Side-chain swaps in an antibody Fv designed against Hsp15

The target was the ribosome-associated heat shock protein Hsp15 from Sphingorhabdus: MRIDKLLFFLRLAKSRSLALSWAEAGHIRLNGRRIEKGSAAVRIGDIITMPLGDAVLTLKLLSVPVRRGPASEAQLFYQRID

The starting Fv was: VH: QVQLQESGPGLVKPSETLSLTCTVSGGSISSINYYWGWIRQPPGKGLEWIGSIYYTGTAEYNPSLKSRVTISVDTSKNQFSLKMNSMTAADTAVYYCARLRKLASGGDPLALHEFFDYWGQGTLVTVSS VL: QSALTQPPSVSGAPGQRVAISCTGSSANIGAGFGVHWYQQLPRTAPKLLIYGNNKRPSGVPDRFSGSQSGTSASLVITGLQPEDEADYFCQSLDKSLDSLVFGTGTKVTVL

This is the structural model for those sequences.
């Protein structure tokens, strides 16, 4: 799944275009590697590190969402790791 | 407190491979929030980033050095290592290991700041026949 | 060609103010990767002095301050002391070089 679509479905970005701009800005790491493309492929078990507000979010993807559901549903797809 | 210590030979012959190890104490190398880096400094000169590794084994390299550099991690020994092939006199430097930390800038646009918060004392590597 | 350029040296008398510039580009400082500063005392390893443009780690005196504007940054030392005589390096990430980059370094001399 594309990382820009994933961030939108997980409700971490309020639009897919915002998620794309975050990826292209180069401030996201996927399994420790810095990415610059919204098309970067994300799989179950991947670790994503990114800024969110004034915090660093580190998450592990538990399953792949198929839609942008409500916030309670979105939180079931990943585990926040501090 | 986390401490880092470089170890390895101080003398390497031209064309041979440098092998250095960094031992981490006072903390775990398997931290999800930190990366582990190698930086070098030729005598009397500036700092050059060589590469960094995440505890899962994913490494990133300075593209100017990537063709001859390998960084690895051994989580069971709490260590990470540097190998650099085809050494020349231009590679004579103090080699440092360091911990890379990440912080959000806070704001819009979102930004991730990456910097080295703890450094080893460094080890001089001389390339000479 | 360094991605981050610093003056080779600056000097000041004890108690004076010195400033060290770090000149970058839209690929590094201007892309929001921040500027971090290291102090390297003679014959020692670098030590983190400023991170995230203007934040001090615990134990760093408040006479050290950092700022960033556009594609450039500055480290200011007020109340200069003899123990501040060291080399100072800025650091950022450069997205076009795909590399963490250090500045050319500045030697601070206390007169």
């Amino acid at each position: 799944m594309r990382i820009d679509k994933l961030l939108f479905f997980l409700r971490l970005a309020k639009s897919r275009s915002l998620a794309l701009s975050w990826a292209e800005a180069g401030h996201i790491r996927l399994n420790g590697r810095r990415i610059e493309k919204g098309s970067a492929a994300v799989r179950i078990g991947d670790i994503i590190t990114m800024p969110l507000g004034d915090a660093v979010l580190t998450l592990k993807l538990l399953s792949v969402p198929v839609r942008r559901g409500p916030a309670s549903e979105a939180q079931l797809f990943y585990q926040r790791i501090d | 407190q986390v401490q880092l210590q470089e170890s390895g030979p101080g003398l390497v012959k031209p064309s041979e491979t440098l092998s250095l190890t960094c031992t981490v104490s006072g903390g775990s190398i398997s931290s999800i929030n930190y990366y582990w880096g190698w930086i070098r400094q030729p005598p009397g000169k500036g700092l050059e980033w060589i590469g960094s590794i995440y505890y899962t084994g994913t490494a990133e390299y300075n593209p100017s050095l990537k063709s001859r550099v390998t960084i690895s991690v051994d989580t069971s020994k709490n260590q990470f290592s540097l190998k650099m092939n085809s050494m020349t006199a231009a590679d004579t430097a103090v080699y440092y290991c360091a911990r890379l930390r990440k912080l959000a800038s806070g704001g819009d646009p979102l930004a991730l700041h990456e910097f080295f918060d703890y450094w080893g004392q460094g080890t001089l590597v001389t390339v000479s026949s | 060609q360094s991605a981050l350029t610093q003056p080779p040296s600056v000097s000041g008398a004890p108690g004076q103010r010195v400033a060290i510039s770090c000149t970058g580009s839209s690929a590094n400082i201007g892309a929001g990767f921040g500027v971090h500063w290291y102090q390297q005392l003679p014959r020692t390893a670098p030590k983190l002095l400023i991170y995230g443009n203007n934040k001090r780690p615990s134990g760093v005196p408040d006479r050290f301050s950092g700022s960033q504007s556009g594609t450039s940054a500055s480290l200011v030392i007020t109340g200069l002391q003899p123990e501040d005589e060291a080399d100072y390096f800025c650091q950022s990430l450069d997205k076009s070089l795909d590399s963490l980059v250090f500045g050319t370094g500045t030697k601070v001399t206390v007169l």

The site spanned target residues W22 to R34, the stretch from I47 to T58, and the C-terminal end. Binder residues carry H: or L: for the heavy or light chain, and target residues have no prefix. Numbering is sequential along each chain, not Kabat or IMGT. All structures and binding effects here were predicted by computer, not measured at the bench. Each step was made on the best design so far, called the parent.

Step 1 was H:Y35F in CDR-H1, where the tyrosine lay against R29 and G32. Predicted binding was about unchanged, and the parent stayed. Phenylalanine kept both contacts, which suggests that the hydroxyl added little.

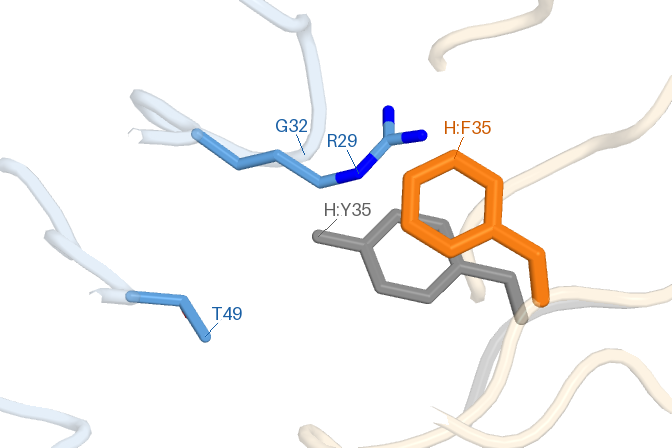
H:Y35F near R29, G32 and T49, with the old side chain gray, the new one orange and target residues blue. Each close-up shows one of several predicted models, with close polar atoms joined by dashes; only those that persist from model to model count as bonds in the text.

Step 2, H:I32V, shortened a CDR-H1 side chain that touched I47, T58 and I81. The design ranked far better and became the parent. Valine held on to T58 and I81 and traded I47 for D82. Being branched like isoleucine but one carbon smaller, it may have settled more easily against the target's C-terminal end.

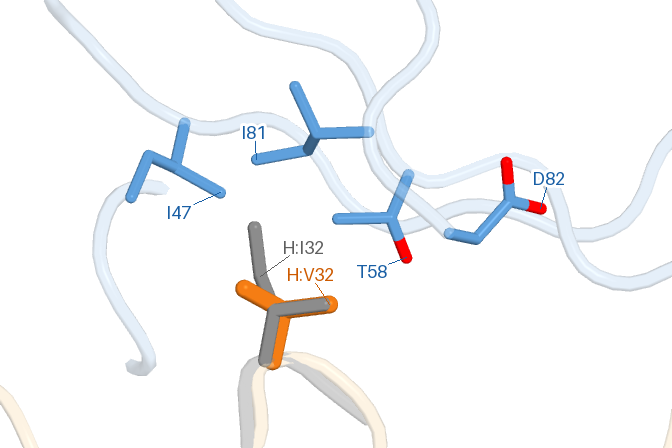
H:I32V with I47, T58, I81 and D82.

Step 3 tried H:Y54N in CDR-H2, where the ring covered N31 and G32. Predicted affinity decreased sharply, and the swap was dropped. The asparagine could not be placed reliably, so its contacts are unknown. A glycine leaves its backbone open to a flat ring, and losing that cover was a plausible cost.

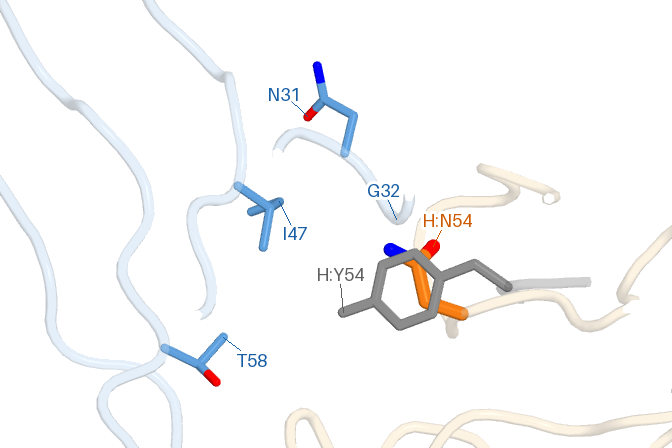
H:Y54N with N31, G32, I47 and T58.

Step 4 paired H:L110P in CDR-H3 with L:A31G in CDR-L1. The leucine rested on W22, P51 and L52, while the alanine's backbone hydrogen-bonded to H27. This was a far better predicted binder, and both swaps were carried forward. Proline still met W22 and P51, glycine kept the hydrogen bond, and new packing appeared between H:A104 and V56 and between H:E114 and R29. Proline may have stiffened CDR-H3 in a useful shape, or glycine may have eased the fit of CDR-L1, but this step could not separate the two.

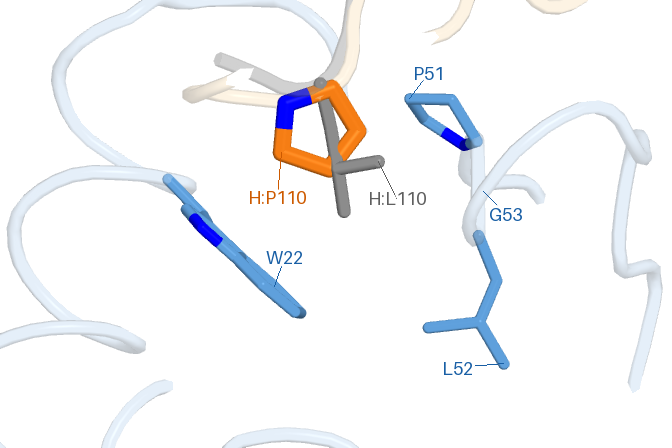
H:L110P with W22, P51, L52 and G53.

Step 5 was H:K102V in CDR-H3. The lysine leaned on T49 in the parent and had been close to R29 in the starting design. Predicted binding was stronger, making this the new parent. Valine only grazed T49 and V56. Elsewhere, H:N33 regained a hydrogen bond to T58 and L:K95 reached A25, while CDR-H3 lost some packing against V56 and R29. The benefit may have come from removing a positive charge near an arginine-rich surface.

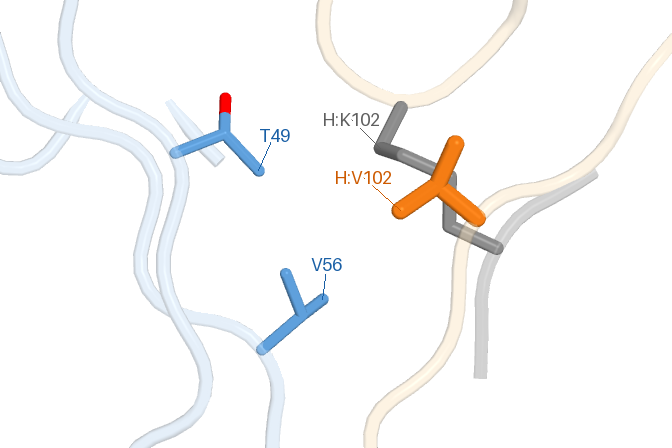
H:K102V with T49 and V56.

Step 6, L:F33D, put an acid in place of a CDR-L1 ring that sat against H27. It ranked worse and was set aside. Aspartate hydrogen-bonded to H27, but L:G31 lost its own bond there. L:K95 also shifted, exchanging its E24 bond and A25 packing for hydrogen bonds to A25 and H27. The new polar contacts apparently did not repay the lost ring packing and the cost of stripping water from a carboxylate.

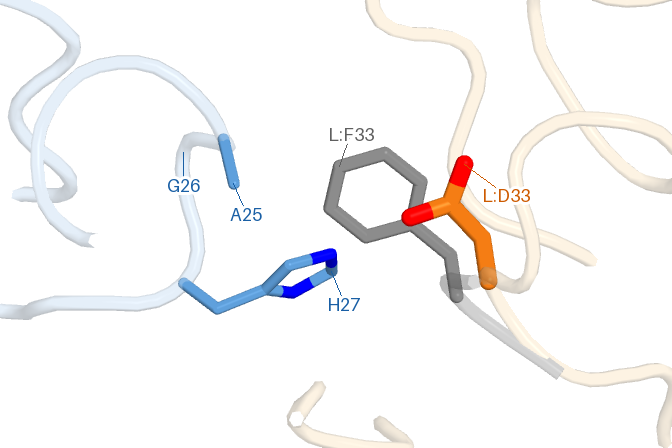
L:F33D with A25, G26 and H27.

Step 7 made H:P110I, replacing the proline that contacted W22 and P51. Predicted binding was much weaker, so proline stayed. Isoleucine touched only P51, and the bond from L:G31 to H27 disappeared. A hydrophobic side chain alone seemed insufficient here, and proline's compact ring or constrained backbone probably mattered.

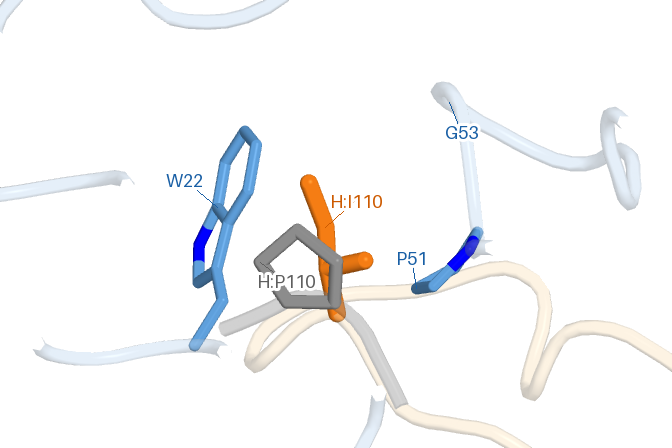
H:P110I with W22, P51 and G53.

Step 8 combined H:E60L in CDR-H2 with H:L103V in CDR-H3. The glutamate formed a salt bridge with R29, lay along R33 and hydrogen-bonded to the R34 backbone, whereas H:L103 just brushed V56. The pair ranked about level with the parent and was not adopted. H:L60 kept only the R33 contact, and H:V103 remained peripheral. Some packing was lost elsewhere, but hydrogen bonds formed from H:Y35 to G32 and from L:K95 to R34, perhaps offsetting the missing salt bridge.

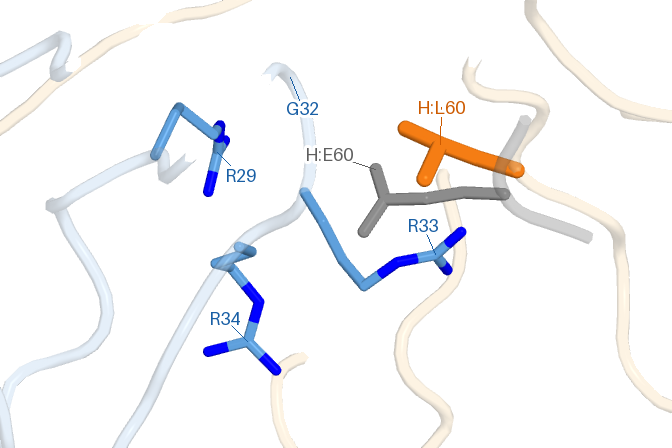
H:E60L with R29, G32, R33 and R34.

Step 9 was H:A104K, at a CDR-H3 alanine nestled against P51, D54 and A55. The result was a far poorer predicted binder and was discarded. Lysine kept those partners, added G53 and V56, and hydrogen-bonded to the G53 backbone, so the contacts alone did not explain the drop. A long, charged side chain may have been costly to fit into so close a space.

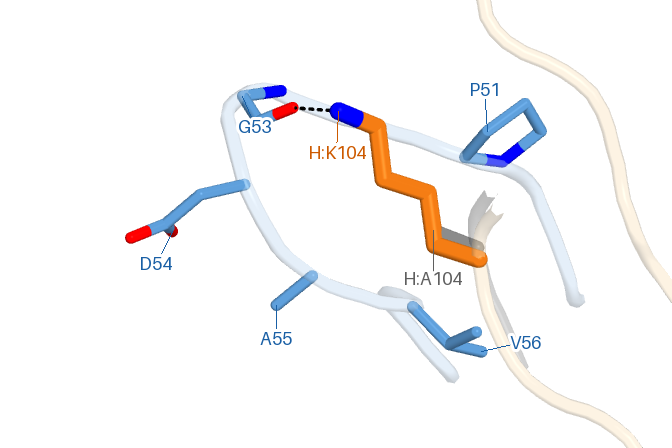
H:A104K with P51 and G53 through V56.

Step 10, H:G106L, added a side chain where CDR-H3 only skimmed G53 and D54. Predicted affinity decreased, and glycine was retained. Leucine packed against D54, and H:A104 picked up V56. An aspartate is a poor partner for a greasy group, and the loop may also have needed glycine's flexibility.

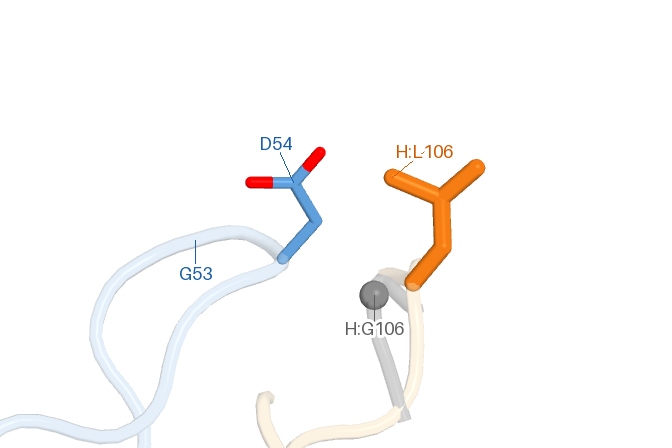
H:G106L with G53 and D54.

Step 11 returned to the alanine beside P51, D54 and A55 with H:A104I. It ranked far worse, leaving the parent in place. Isoleucine touched the same residues, but H:P110 came off W22 and L:G31 lost its bond to H27. Since charged and nonpolar replacements had both fared badly, size was the likely problem.

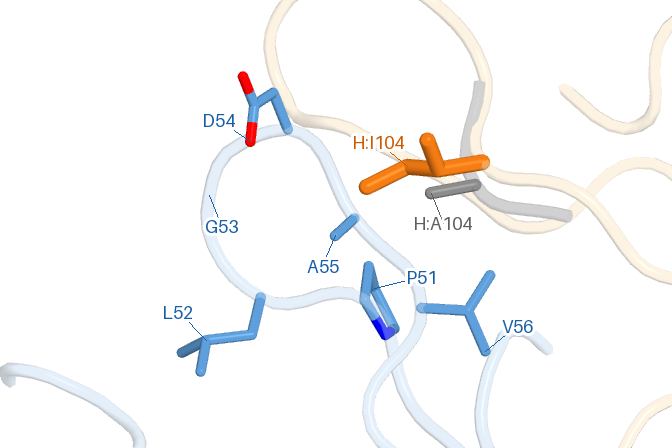
H:A104I with the target segment from P51 to V56.

Step 12 joined H:N33L in CDR-H1 to H:Y55N in CDR-H2. The asparagine hydrogen-bonded to T58, and the tyrosine made glancing contact with I47. Predicted binding was far weaker, and neither swap was kept. H:L33 lay against D82, while H:N55 had no stable partner. H:V32 also lost T58, H:Y54 lost I47 and H:E60 lost R33. Removing the T58 hydrogen bond may have loosened this region, though either swap could have been responsible.

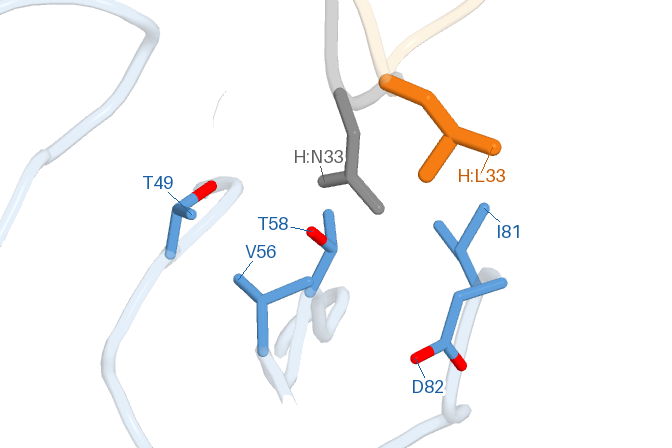
H:N33L with T49, V56, T58, I81 and D82.

Step 13 placed two hydroxyls in CDR-H3 through H:A104S and H:P110T. The alanine had touched P51, D54 and A55, and the proline W22 and P51. This made a poorer predicted binder, so the parent stood. Serine preserved alanine's contacts and added a hydrogen bond to the G53 backbone, while threonine exchanged W22 for G53. The loss of W22 echoed step 7, but a cost from serine could not be excluded.

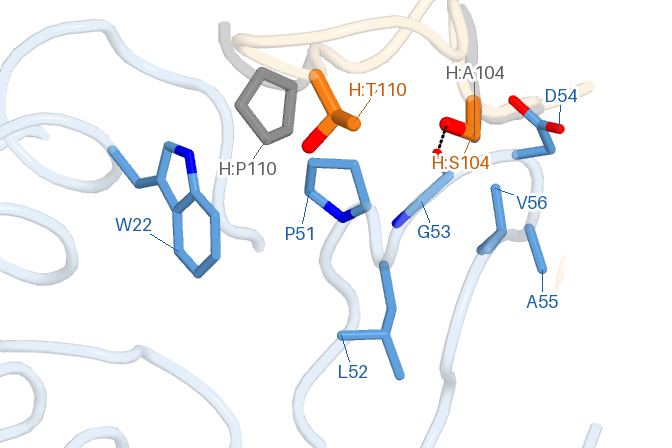
H:A104S and H:P110T with W22 and P51 through V56.

Step 14 combined H:E60M with L:G32A. The glutamate engaged R29, R33 and R34, and the CDR-L1 glycine lay at the fringe of H27. Predicted affinity decreased steeply, and both swaps were dropped. Methionine made only faint contact with G32 and R33, the alanine stayed marginal, and H:Y54 lost I47. Unlike in step 8, no new hydrogen bonds made up for the glutamate, which may explain the difference. The added methyl could also have strained CDR-L1.

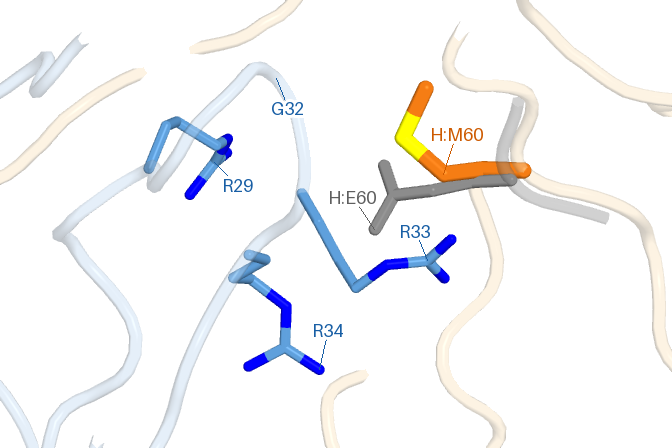
H:E60M with R29, G32, R33 and R34.

Step 15, H:A111L, enlarged a CDR-H3 residue resting on H27. The design ranked worse and was not kept. Leucine still touched H27, and H:P110 gained G53, so the contacts gave no clear reason. Crowding was possible, since H:L112, L:G31 and L:F33 shared that histidine.

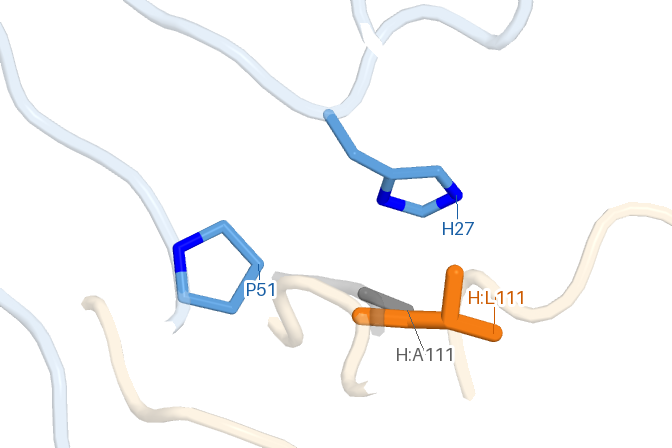
H:A111L with H27 and P51.

Step 16 was H:Y35V, at the CDR-H1 ring lying against R29 and G32. Predicted binding was much weaker, and tyrosine stayed. Valine scarcely reached R29, and H:V32 lost D82. Phenylalanine had been tolerated in step 1, so the position probably needed the reach and flat face of an aromatic ring.

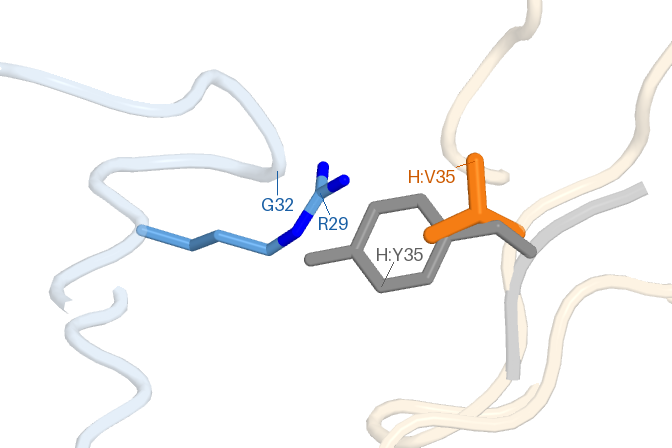
H:Y35V with R29 and G32.

The best design was the parent from step 5, carrying H:I32V, H:K102V, H:L110P and L:A31G. It ranked far better than the start, and its interface was predicted with confidence.

Its sequence was: VH: QVQLQESGPGLVKPSETLSLTCTVSGGSISSVNYYWGWIRQPPGKGLEWIGSIYYTGTAEYNPSLKSRVTISVDTSKNQFSLKMNSMTAADTAVYYCARLRVLASGGDPPALHEFFDYWGQGTLVTVSS VL: QSALTQPPSVSGAPGQRVAISCTGSSANIGGGFGVHWYQQLPRTAPKLLIYGNNKRPSGVPDRFSGSQSGTSASLVITGLQPEDEADYFCQSLDKSLDSLVFGTGTKVTVL

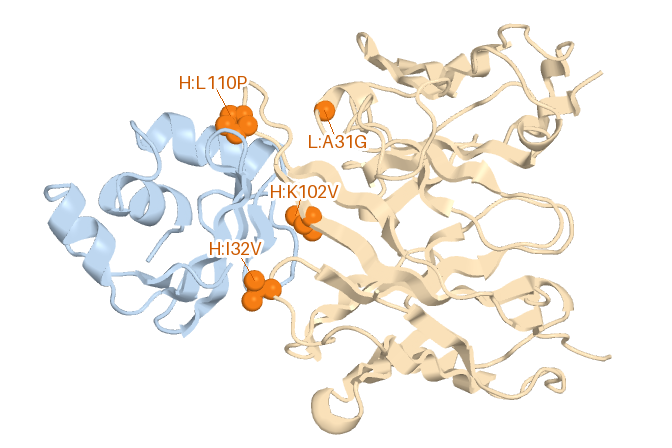
The final complex, with the target pale blue, the binder pale orange and side chains that differ from the start as orange spheres.

Against this target, the predictions favored aromatic rings at H:35 and H:54 over R29, N31 and G32, and a compact valine at H:32 against T58, I81 and D82. In CDR-H3 they favored proline at H:110 against W22 and P51, neutral valine over lysine at H:102, and small residues at H:104, H:106 and H:111. Around H27, they preferred a ring at L:33, alongside backbone hydrogen bonds from L:G31 and H:L112.

The best design also kept H:N33 bonded to T58, H:E60 and H:E114 paired with R29, and L:D98 paired with R34. None of those was tested alone, and H:E60 was replaceable in one combination. The changes to avoid, by these predictions, were adding bulk where CDR-H3 fitted closely, replacing its proline at H:110, and trading interface rings for short or polar side chains, even when new contacts appeared.